Side-chain changes in a nanobody directed at a Streptomyces acetyltransferase

The site on this Streptomyces acetyltransferase mixes hydrophobic helix side chains with acidic loops and strands of varied polarity. A binder has to cover the nonpolar surface while finding partners for the charged and polar groups that it shields from water. All structures and outcomes here are computed, and no statement about binding has been tested experimentally.

Target sequence: MTPTLHSERLEFAPYRSEDEEDFVTLLRNEEVCRWMGQDQVPEEDLRKAFRMMLTEIYPKNLFDVWGLWHEGQYVGHAEVKKTGNVDGHELITALAPAYWGKGLGTEVVRTLLRHAADNLGLKEAYGMVGAENAASLAMAERLGFRHVRDVVGDDGSVTKMVVISTADVL

Starting nanobody sequence: QVQLVESGGGLVQAGGSLRLSCVVSGSVPRILIIGWYRQAPGKQRELVAAIILEVVTEYVDSVKGRFTISKDNAKKTVYLQMNSLKPEDTADYFCNLRSMSKGAGNVWGQGTQVTVSS

A model of the two together, with the target as the first chain:
């Protein structure tokens, strides 16, 4: 079961059924998708994924996934999971645009790294960052992520795979 | 370019088995859903089996207990093991990938034909 976490300003909590609309709204937001280096997907696919988080992911402890709240307001999404992209665990984060530029992204990543080290026993964690996302690349550099390789998409877009040791930063 | 290449279709007698393969070429960060659809003549394409969020499997009711979806990440391959085949399983089978990754949002293979004879 995904545990509740806290950072200085944020609560990380497992989603509940009443959070579905907030989740869909966040991940269908065009600016959020652009920041994440992702295309928008059909709403029904997001709803299917959300409902699988509740019915399969949490009960079977398949991976950790959180909603993020600031003073009771839903502001974002976070995951730590194995993917087919990396030989290891990937950190996945998103924040609503109103909460950008306030250091919250850094706060989320540090909290996820502490969780990865302390609760999951991981020695490293990966990120996938769009090459045009200068702000996220700068944040990753400041946090101590190092470049692993580029991943080229169908349209020629570039995603940078980055990695960080959980011990060396925290 | 991301491409899906299916194989393993063919003619089989009722009660028999087939294994379909879908090889994913290229790199596709963050797959949301990957799976198998089928389309019988004159019918709409329908979901058969899928892997959601990399780890959750889903099946249409008519194939539960007979079909198994699985993947081999090292080979970038998704499989559909079809056992106890019935004539109503006759269809074109298509691999489909839906991703939040830029440039690879919705990809279809060209399909492989499965014919189950009585």
């Amino acid at each position: 079961m995904t545990p509740t976490l806290h950072s200085e300003r944020l609560e990380f909590a497992p989603y509940r059924s009443e959070d579905e609309e907030d989740f869909v709204t966040l991940l269908r937001n065009e600016e959020v998708c652009r920041w994440m280096g992702q295309d928008q997907v059909p709403e029904e696919d997001l709803r299917k994924a959300f409902r699988m988080m509740l019915t399969e992911i949490y009960p079977k402890n398949l991976f950790d996934v959180w909603g993020l709240w600031h003073e009771g307001q839903y502001v974002g999404h976070a995951e730590v999971k194995k993917t087919g992209n990396v030989d290891g665990h990937e950190l996945i984060t998103a924040l609503a645009p109103a909460y950008w530029g306030k250091g919250l992204g850094t706060e989320v990543v540090r909290t996820l790294l502490r969780h990865a080290a302390d609760n999951l026993g991981l020695k490293e964690a990966y990120g996938m960052v769009g090459a045009e996302n200068a702000a996220s690349l700068a944040m990753a550099e400041r946090l101590g992520f190092r470049h692993v390789r580029d991943v080229v998409g169908d349209d020629g877009s570039v995603t940078k795979m980055v990695v960080i040791s959980t011990a060396d930063v925290l | 370019q991301v491409q899906l290449v299916e194989s393993g279709g063919g003619l089989v007698q009722a009660g028999g088995s087939l294994r379909l393969s879908c090889v994913v070429s290229g790199s596709v960060p963050r797959i949301l859903i990957i799976g198998w659809y089928r389309q019988a003549p004159g019918k709409q394409r329908e979901l058969v089996a899928a892997i959601i969020l990399e780890v959750v499997t889903e099946y249409v009711d008519s194939v539960k207990g007979r079909f198994t979806i699985s993947k081999d990440n090292a080979k970038k391959t998704v499989y559909l093991q079809m056992n106890s085949l019935k004539p109503e399983d006759t269809a074109d089978y298509f691999c489909n990938l839906r991703s939040m990754s830029k440039g690879a949002g919705n990809v279809w293979g060209q399909g492989t034909q499965v014919t189950v004879s009585s």

Numbering runs sequentially along each chain and follows no antibody scheme. Changes are always in the binder, and each mutant is compared with the template, the best design up to that point. Because changes come in groups, their individual effects can only be inferred.

L53D/G103S alters CDR2 Leu53, which rests on target Ala49, Ile57 and Phe63, and CDR3 Gly103, whose backbone hydrogen bonds to target Asp39. The pair is a predicted downgrade to binding and is dropped. The mutant cannot be placed reliably on the target, so its contacts are unknown. A carboxylate in a hydrophobic patch is a plausible liability, although the lost glycine may also matter.

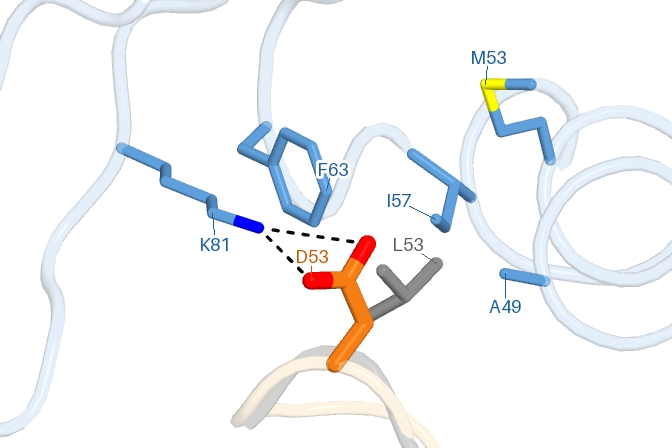
L53D near target Ala49, Met53, Ile57, Phe63 and Lys81, with the old side chain gray, the new one orange and target residues blue. In every panel, a dashed line is a polar contact in that particular model; the description keeps to bonds found in a majority of the models.

In M100Y/S101N, CDR3 Met100 starts against target Gln38 and Val41 with a backbone hydrogen bond to Asp39, which binder Ser101 only grazes. Under this mutant, interaction is predicted to be favoured, and it becomes the template. Tyr100 retains those contacts and reaches target Leu46, while Asn101 remains peripheral. The ring probably covers more nonpolar surface.

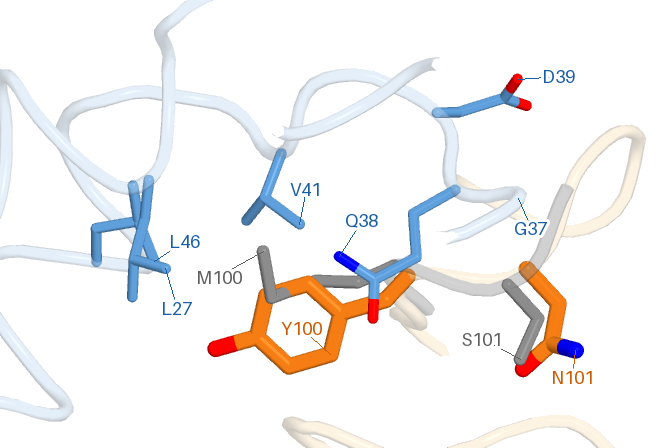
M100Y/S101N with target Gln38, Asp39, Val41 and Leu46.

P29Y/T57E/N101S replaces CDR1 Pro29, which brushes target Asn85, CDR2 Thr57, which has no lasting contact, and Asn101, at the edge of target Asp39. The changes strengthen predicted binding, and all are kept. Tyr29 hydrogen bonds to the target Gly37 backbone and, through its own backbone, to Asn85. Glu57 and Ser101 add no contacts, making tyrosine the likeliest contributor.

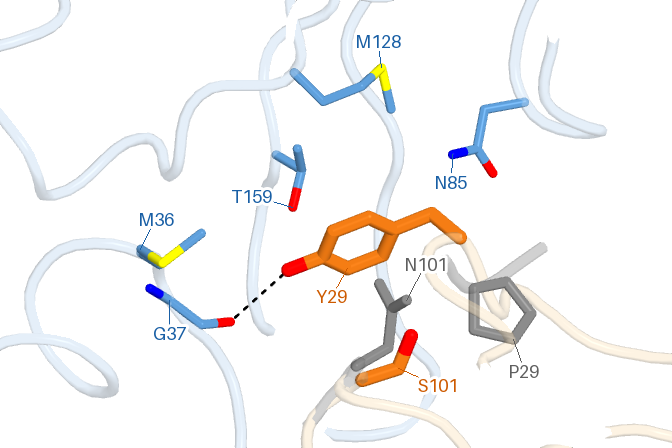
P29Y/N101S with target Gly37, Asn85, Met128 and Thr159.

Y29D/S101G removes the tyrosine linking target Gly37 and Asn85, along with the serine beside Asp39. Modelling indicates greatly impaired binding, and the template stands. Asp29 hydrogen bonds to Asn85 but not Gly37, and Gly101 only skims the target loop. Binder Tyr100 also loses target Leu46, and binder Lys102 loses Asp39. Aspartate seems too short for the Gly37 link, and glycine may loosen CDR3.

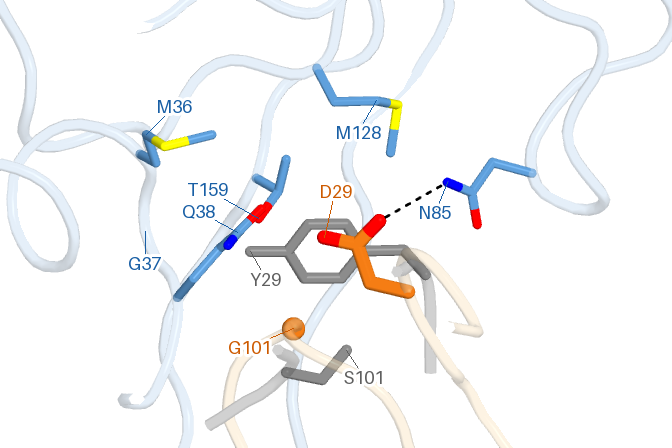
Y29D/S101G with target Gly37, Gln38, Asn85 and Met128.

L32V/I52V shortens CDR1 Leu32, which lies on target Asp45 and Ala49, and CDR2 Ile52, which lies on Lys48 and Met52. This is an expected downgrade to binding and is not retained. Val32 merely brushes target Val41, and Val52 keeps only Met52. New contacts from binder Arg30 to target Gln38 and binder Glu58 to target Met52 apparently do not offset the thinner coverage of the helix.

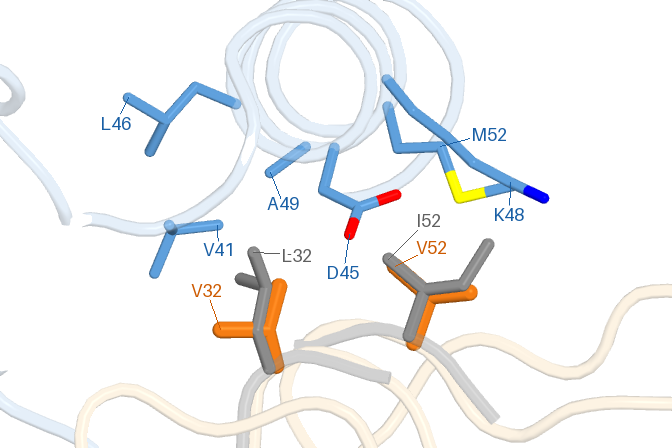
L32V/I52V with target Val41, Asp45, Lys48, Ala49 and Met52.

Y29F/R30N/I34L falls within CDR1, where Tyr29 hydrogen bonds to target Gly37 and Asn85, Arg30 hydrogen bonds to Gln38 and the Met128 backbone, and Ile34 has no persistent partner. Interaction is predicted to be disfavoured, so the template is unchanged. Phe29 lies against target Asn85, Met128, Val151 and Thr159 without hydrogen bonding. Asn30 makes only glancing contact, Leu34 makes none that lasts, and binder Ile33 leaves target Asp45. Nonpolar packing seems a poor exchange for the lost polar links.

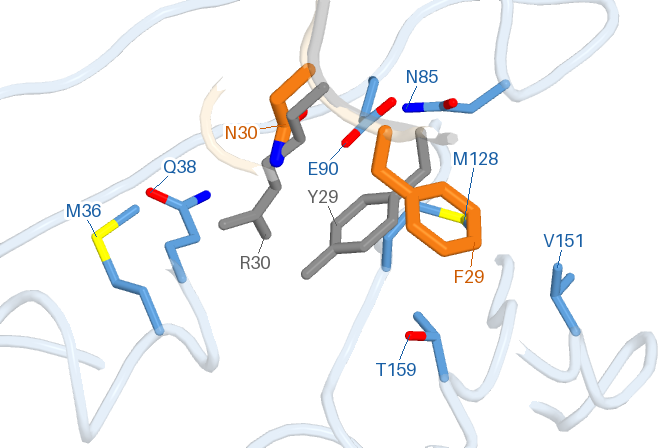
Y29F/R30N with target Gln38, Asn85, Glu90, Met128, Val151 and Thr159.

E58D/Y100K alters CDR2 Glu58, salt-bridged to target Lys48, and Tyr100, which covers Gln38, Val41 and Leu46. The changes weaken computed binding and are discarded. Asp58 preserves the bridge and adds target Met52, and binder Tyr29 gains target Thr159. Lys100 holds the backbone bond to Asp39 but loses Leu46, suggesting that a flexible, charged chain covers this patch less well than a ring.

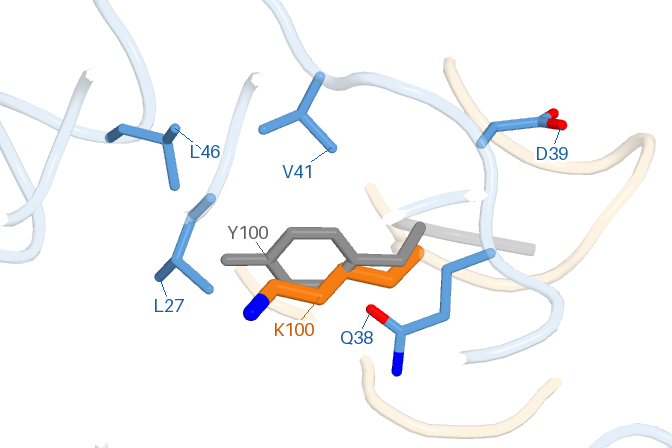
Y100K with target Gln38, Asp39, Val41 and Leu46.

Y29L/R98Y replaces Tyr29, with its bonds to target Gly37 and Asn85, and CDR3 Arg98, which forms a salt bridge with Asp45. The model reports impaired binding, and neither change is kept. Leu29 settles on target Asn85, Met128 and Met161, while Tyr98 scarcely reaches Pro42. The binder shifts, gaining contacts at target Met52 and Gly84 but losing others at Asp45, Lys48 and Ile57. Removing the polar anchors may allow this movement.

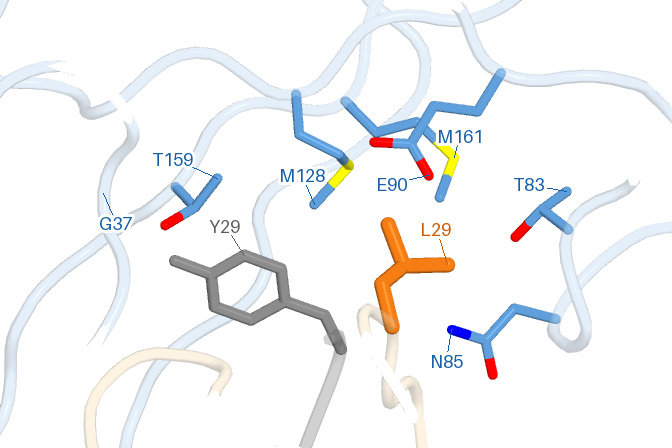
Y29L with target Gly37, Asn85, Met128 and Met161.

L32V/G103V affects Leu32, on target Asp45 and Ala49, and Gly103, backbone-bonded to Asp39. It is a large predicted downgrade, leaving the template in place. Val32 contacts target Val41 instead, and Val103 meets Asp155 without the Asp39 bond. Binder Leu53 and Lys102 lose target Ile57 and Gln38, respectively. The penalty exceeds that of L32V/I52V, which suggests that a branched residue at 103 disturbs the loop.

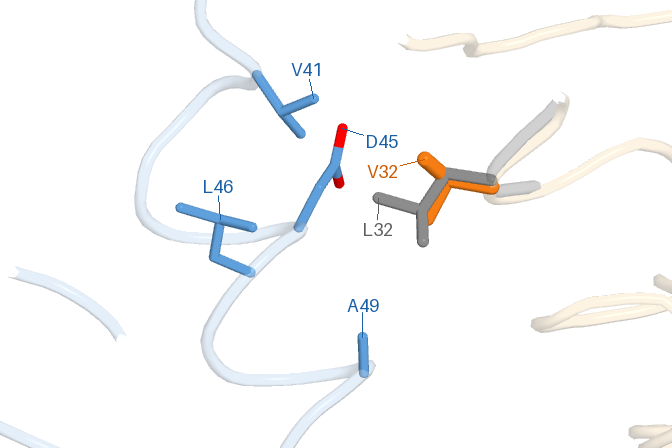
L32V with target Val41, Asp45, Leu46 and Ala49.

In V56Y/K102Q, CDR2 Val56 starts against target Met52, Glu56 and Ile57, and CDR3 Lys102 lies along Gly37, Gln38 and Asp39. Interaction is expected to be strongly disfavoured, and the mutant is set aside. Tyr56 gains a hydrogen bond to target Glu56 but loses Ile57, Gln102 retains only Asp39, and binder Tyr29 loses its bond to target Gly37. Removing positive charge beside an acidic loop may contribute, as may a poorly fitting ring at 56.

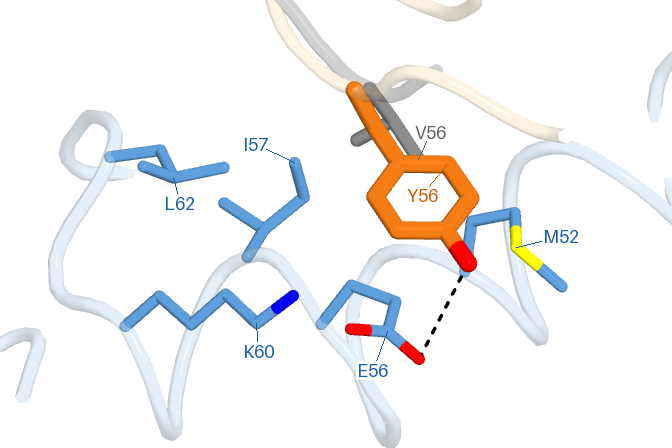
V56Y with target Met52, Glu56, Ile57, Lys60 and Leu62.

L32F/K102R exchanges Leu32, on target Asp45 and Ala49, and Lys102, along Gly37 to Asp39. The pair strengthens predicted binding and gives the new template. Phe32 covers target Asp45 and Lys48. Arg102 lies on Gly37, Gln38 and Ser157, forms a salt bridge with Glu132, and hydrogen bonds to Thr159 and the Val158 backbone. Binder Tyr29 also bonds to target Thr159, and binder Ser27 reaches Val151. The guanidinium group's reach and multiple donors probably help outweigh the contacts lost by binder Ile33 at target Asp45 and binder Leu53 at target Ile57 and Phe63.

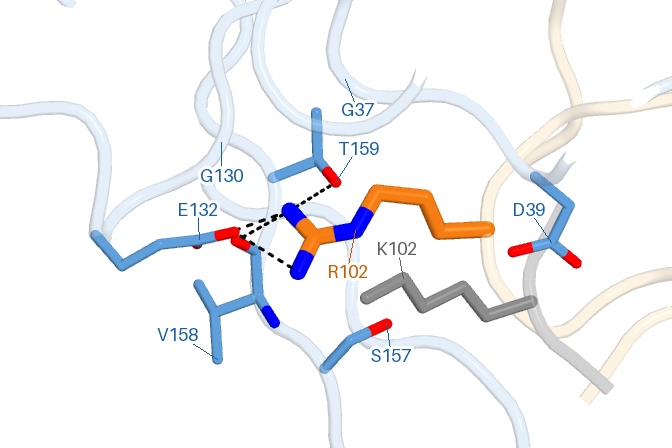
K102R with target Gly37, Glu132, Ser157, Val158 and Thr159.

L53V/E58R/A104M alters Leu53, now on target Ala49 and Met52, Glu58, paired with Lys48 and touching Met52, and CDR3 Ala104, which grazes Asp39. Modelled binding is impaired, and the template stays. Val53 and Met104 make only faint contacts, while Arg58 pairs with target Glu56 instead. Binder Gly103 gains a backbone bond to target Asp154, but looser packing and a positive charge near Lys48 may cost more.

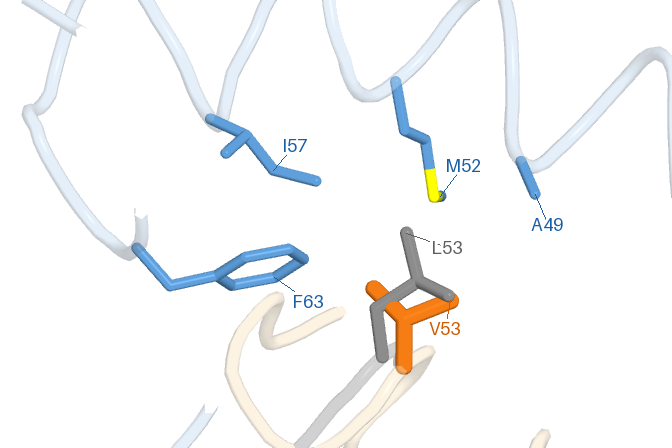
L53V with target Ala49, Met52, Ile57 and Phe63.

Y29N/L53F replaces Tyr29, which bonds to target Gly37 and Thr159 and covers Met128 and Val151, and Leu53, on Ala49 and Met52. The result is a large downgrade in predicted binding and is not adopted. Phe53 adds target Ile57 and Phe63, but Asn29 only rests on Asn85 and Met128. Binder Ser27 and Arg30 lose packing, although Arg30 gains a bond to the target Met128 backbone and binder Phe32 reaches Ala49. The loss of tyrosine's reach probably dominates.

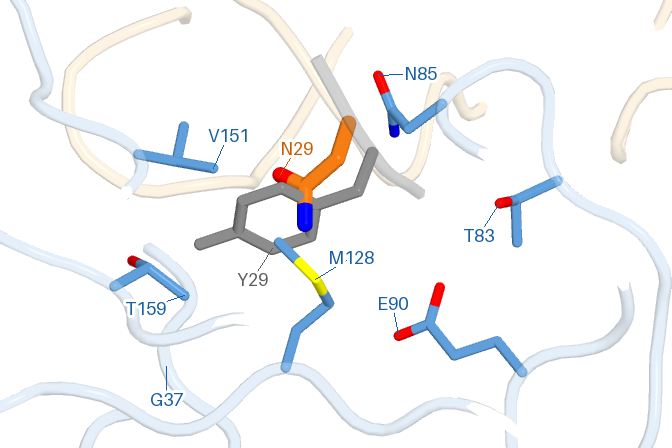
Y29N with target Gly37, Asn85, Met128, Val151 and Thr159.

I33S/A104S changes CDR1 Ile33, which now has no stable partner, and Ala104, at the fringe of target Asp39. Interaction is predicted to be favoured, and this mutant becomes the template. Neither serine adds a contact, and binder Arg30 stops packing against target Gln38. The contacts do not explain the gain.

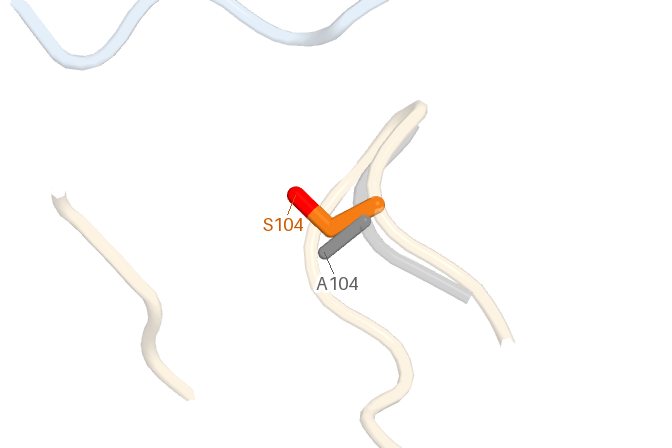
A104S, with no target residue near enough to be drawn.

Y29T/F32S removes Tyr29, bonded to target Gly37 and Thr159, and Phe32, which covers Asp45 and Lys48. The changes greatly weaken computed binding and are dropped. Thr29 touches target Asn85, Met128 and Val151 without hydrogen bonding, and Ser32 has no lasting partner. Binder Tyr100 gains target Gln38 but loses Pro42 and Asp45. Small hydroxyl side chains seem unable to span the space the rings occupy.

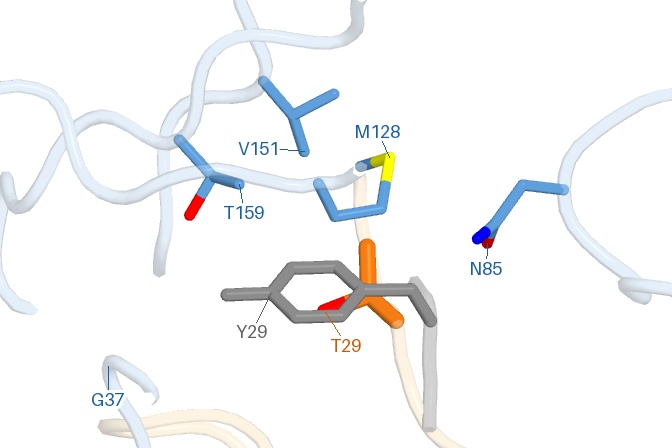
Y29T with target Gly37, Asn85, Met128, Val151 and Thr159.

Y29K/F32V/E58R replaces Tyr29, between target Gly37 and Thr159, Phe32, on Asp45 and Lys48, and Glu58, paired with Lys48. The model indicates severely impaired binding, so the template is retained. No dependable pose emerges. Losing both rings while reversing the charge near target Lys48 may remove too much support at once.

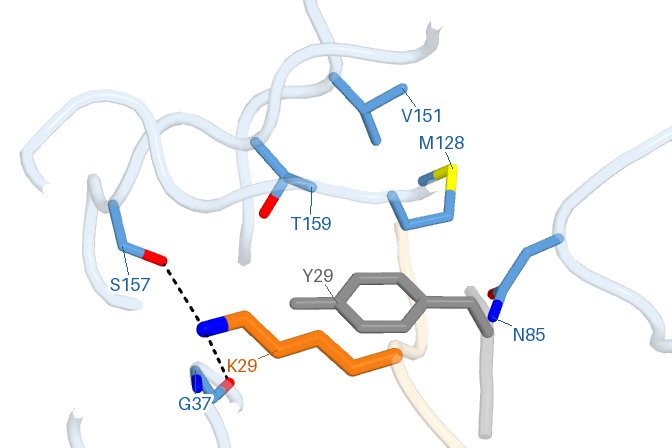
Y29K with target Gly37, Asn85, Met128, Val151 and Thr159.

E54Q/Y100L alters CDR2 Glu54, which touches target Thr83 and bonds to the Gly84 backbone, and Tyr100, which now covers Val41 and Pro42 and bonds to Asp45. This is a large expected downgrade and is not kept. Gln54 bonds to the Thr83 backbone instead. Leu100 holds Gln38, Val41 and the Asp39 backbone bond, but not Pro42 or Asp45. Binder Phe32, Asn73 and Arg102 lose links to target Lys48, Gly84 and Thr159, respectively. Leucine's shorter reach and lack of a hydroxyl are plausible causes.

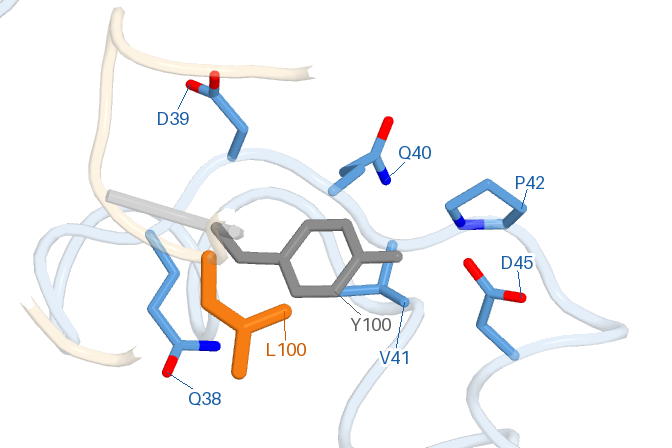
Y100L with target Gln38, Asp39, Val41, Pro42 and Asp45.

The best design overall carries P29Y/L32F/I33S/T57E/M100Y/K102R/A104S. Its predicted binding is far better than that of the starting nanobody, and its interface is modelled with confidence.

Final sequence: QVQLVESGGGLVQAGGSLRLSCVVSGSVYRIFSIGWYRQAPGKQRELVAAIILEVVEEYVDSVKGRFTISKDNAKKTVYLQMNSLKPEDTADYFCNLRSYSRGSGNVWGQGTQVTVSS

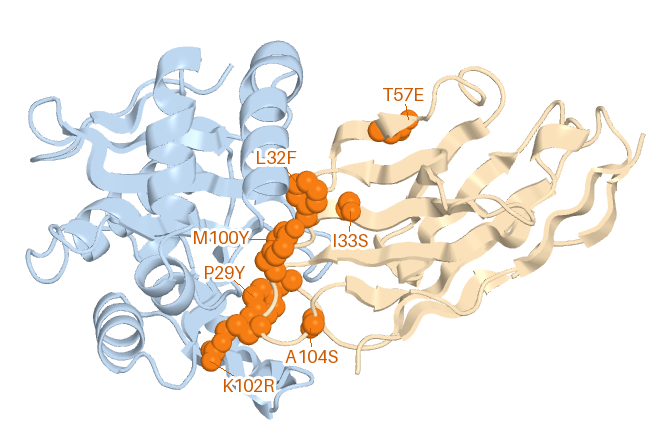
The final complex, with the target pale blue, the binder pale orange and side chains that differ from the start as orange spheres.

The predictions favor tyrosine at binder positions 29 and 100, where a ring supplies packing and a hydroxyl can hydrogen bond. Tyr29 spans target Gly37, Met128, Val151 and Thr159, while Tyr100 covers Val41 and Pro42 and bonds to Asp45. They also favor binder arginines facing target acids: Arg30 at Glu90, Arg98 at Asp45 and Arg102 at Glu132. Binder Glu58 complements target Lys48, and binder Gly103 offers its backbone to target Asp39 and Asp154. The target surface from Asp45 to Phe63 suits a bulky hydrophobe such as phenylalanine at binder position 32, with aliphatic residues at 52, 53, 55 and 56.

With the caveat that no change is tested alone, the predictions argue against replacing either tyrosine, shrinking positions 32, 52 or 53, or placing an acid at 53. They likewise disfavor reversing the charge at 58, removing it at 30, 98 or 102, and adding a side chain at 103.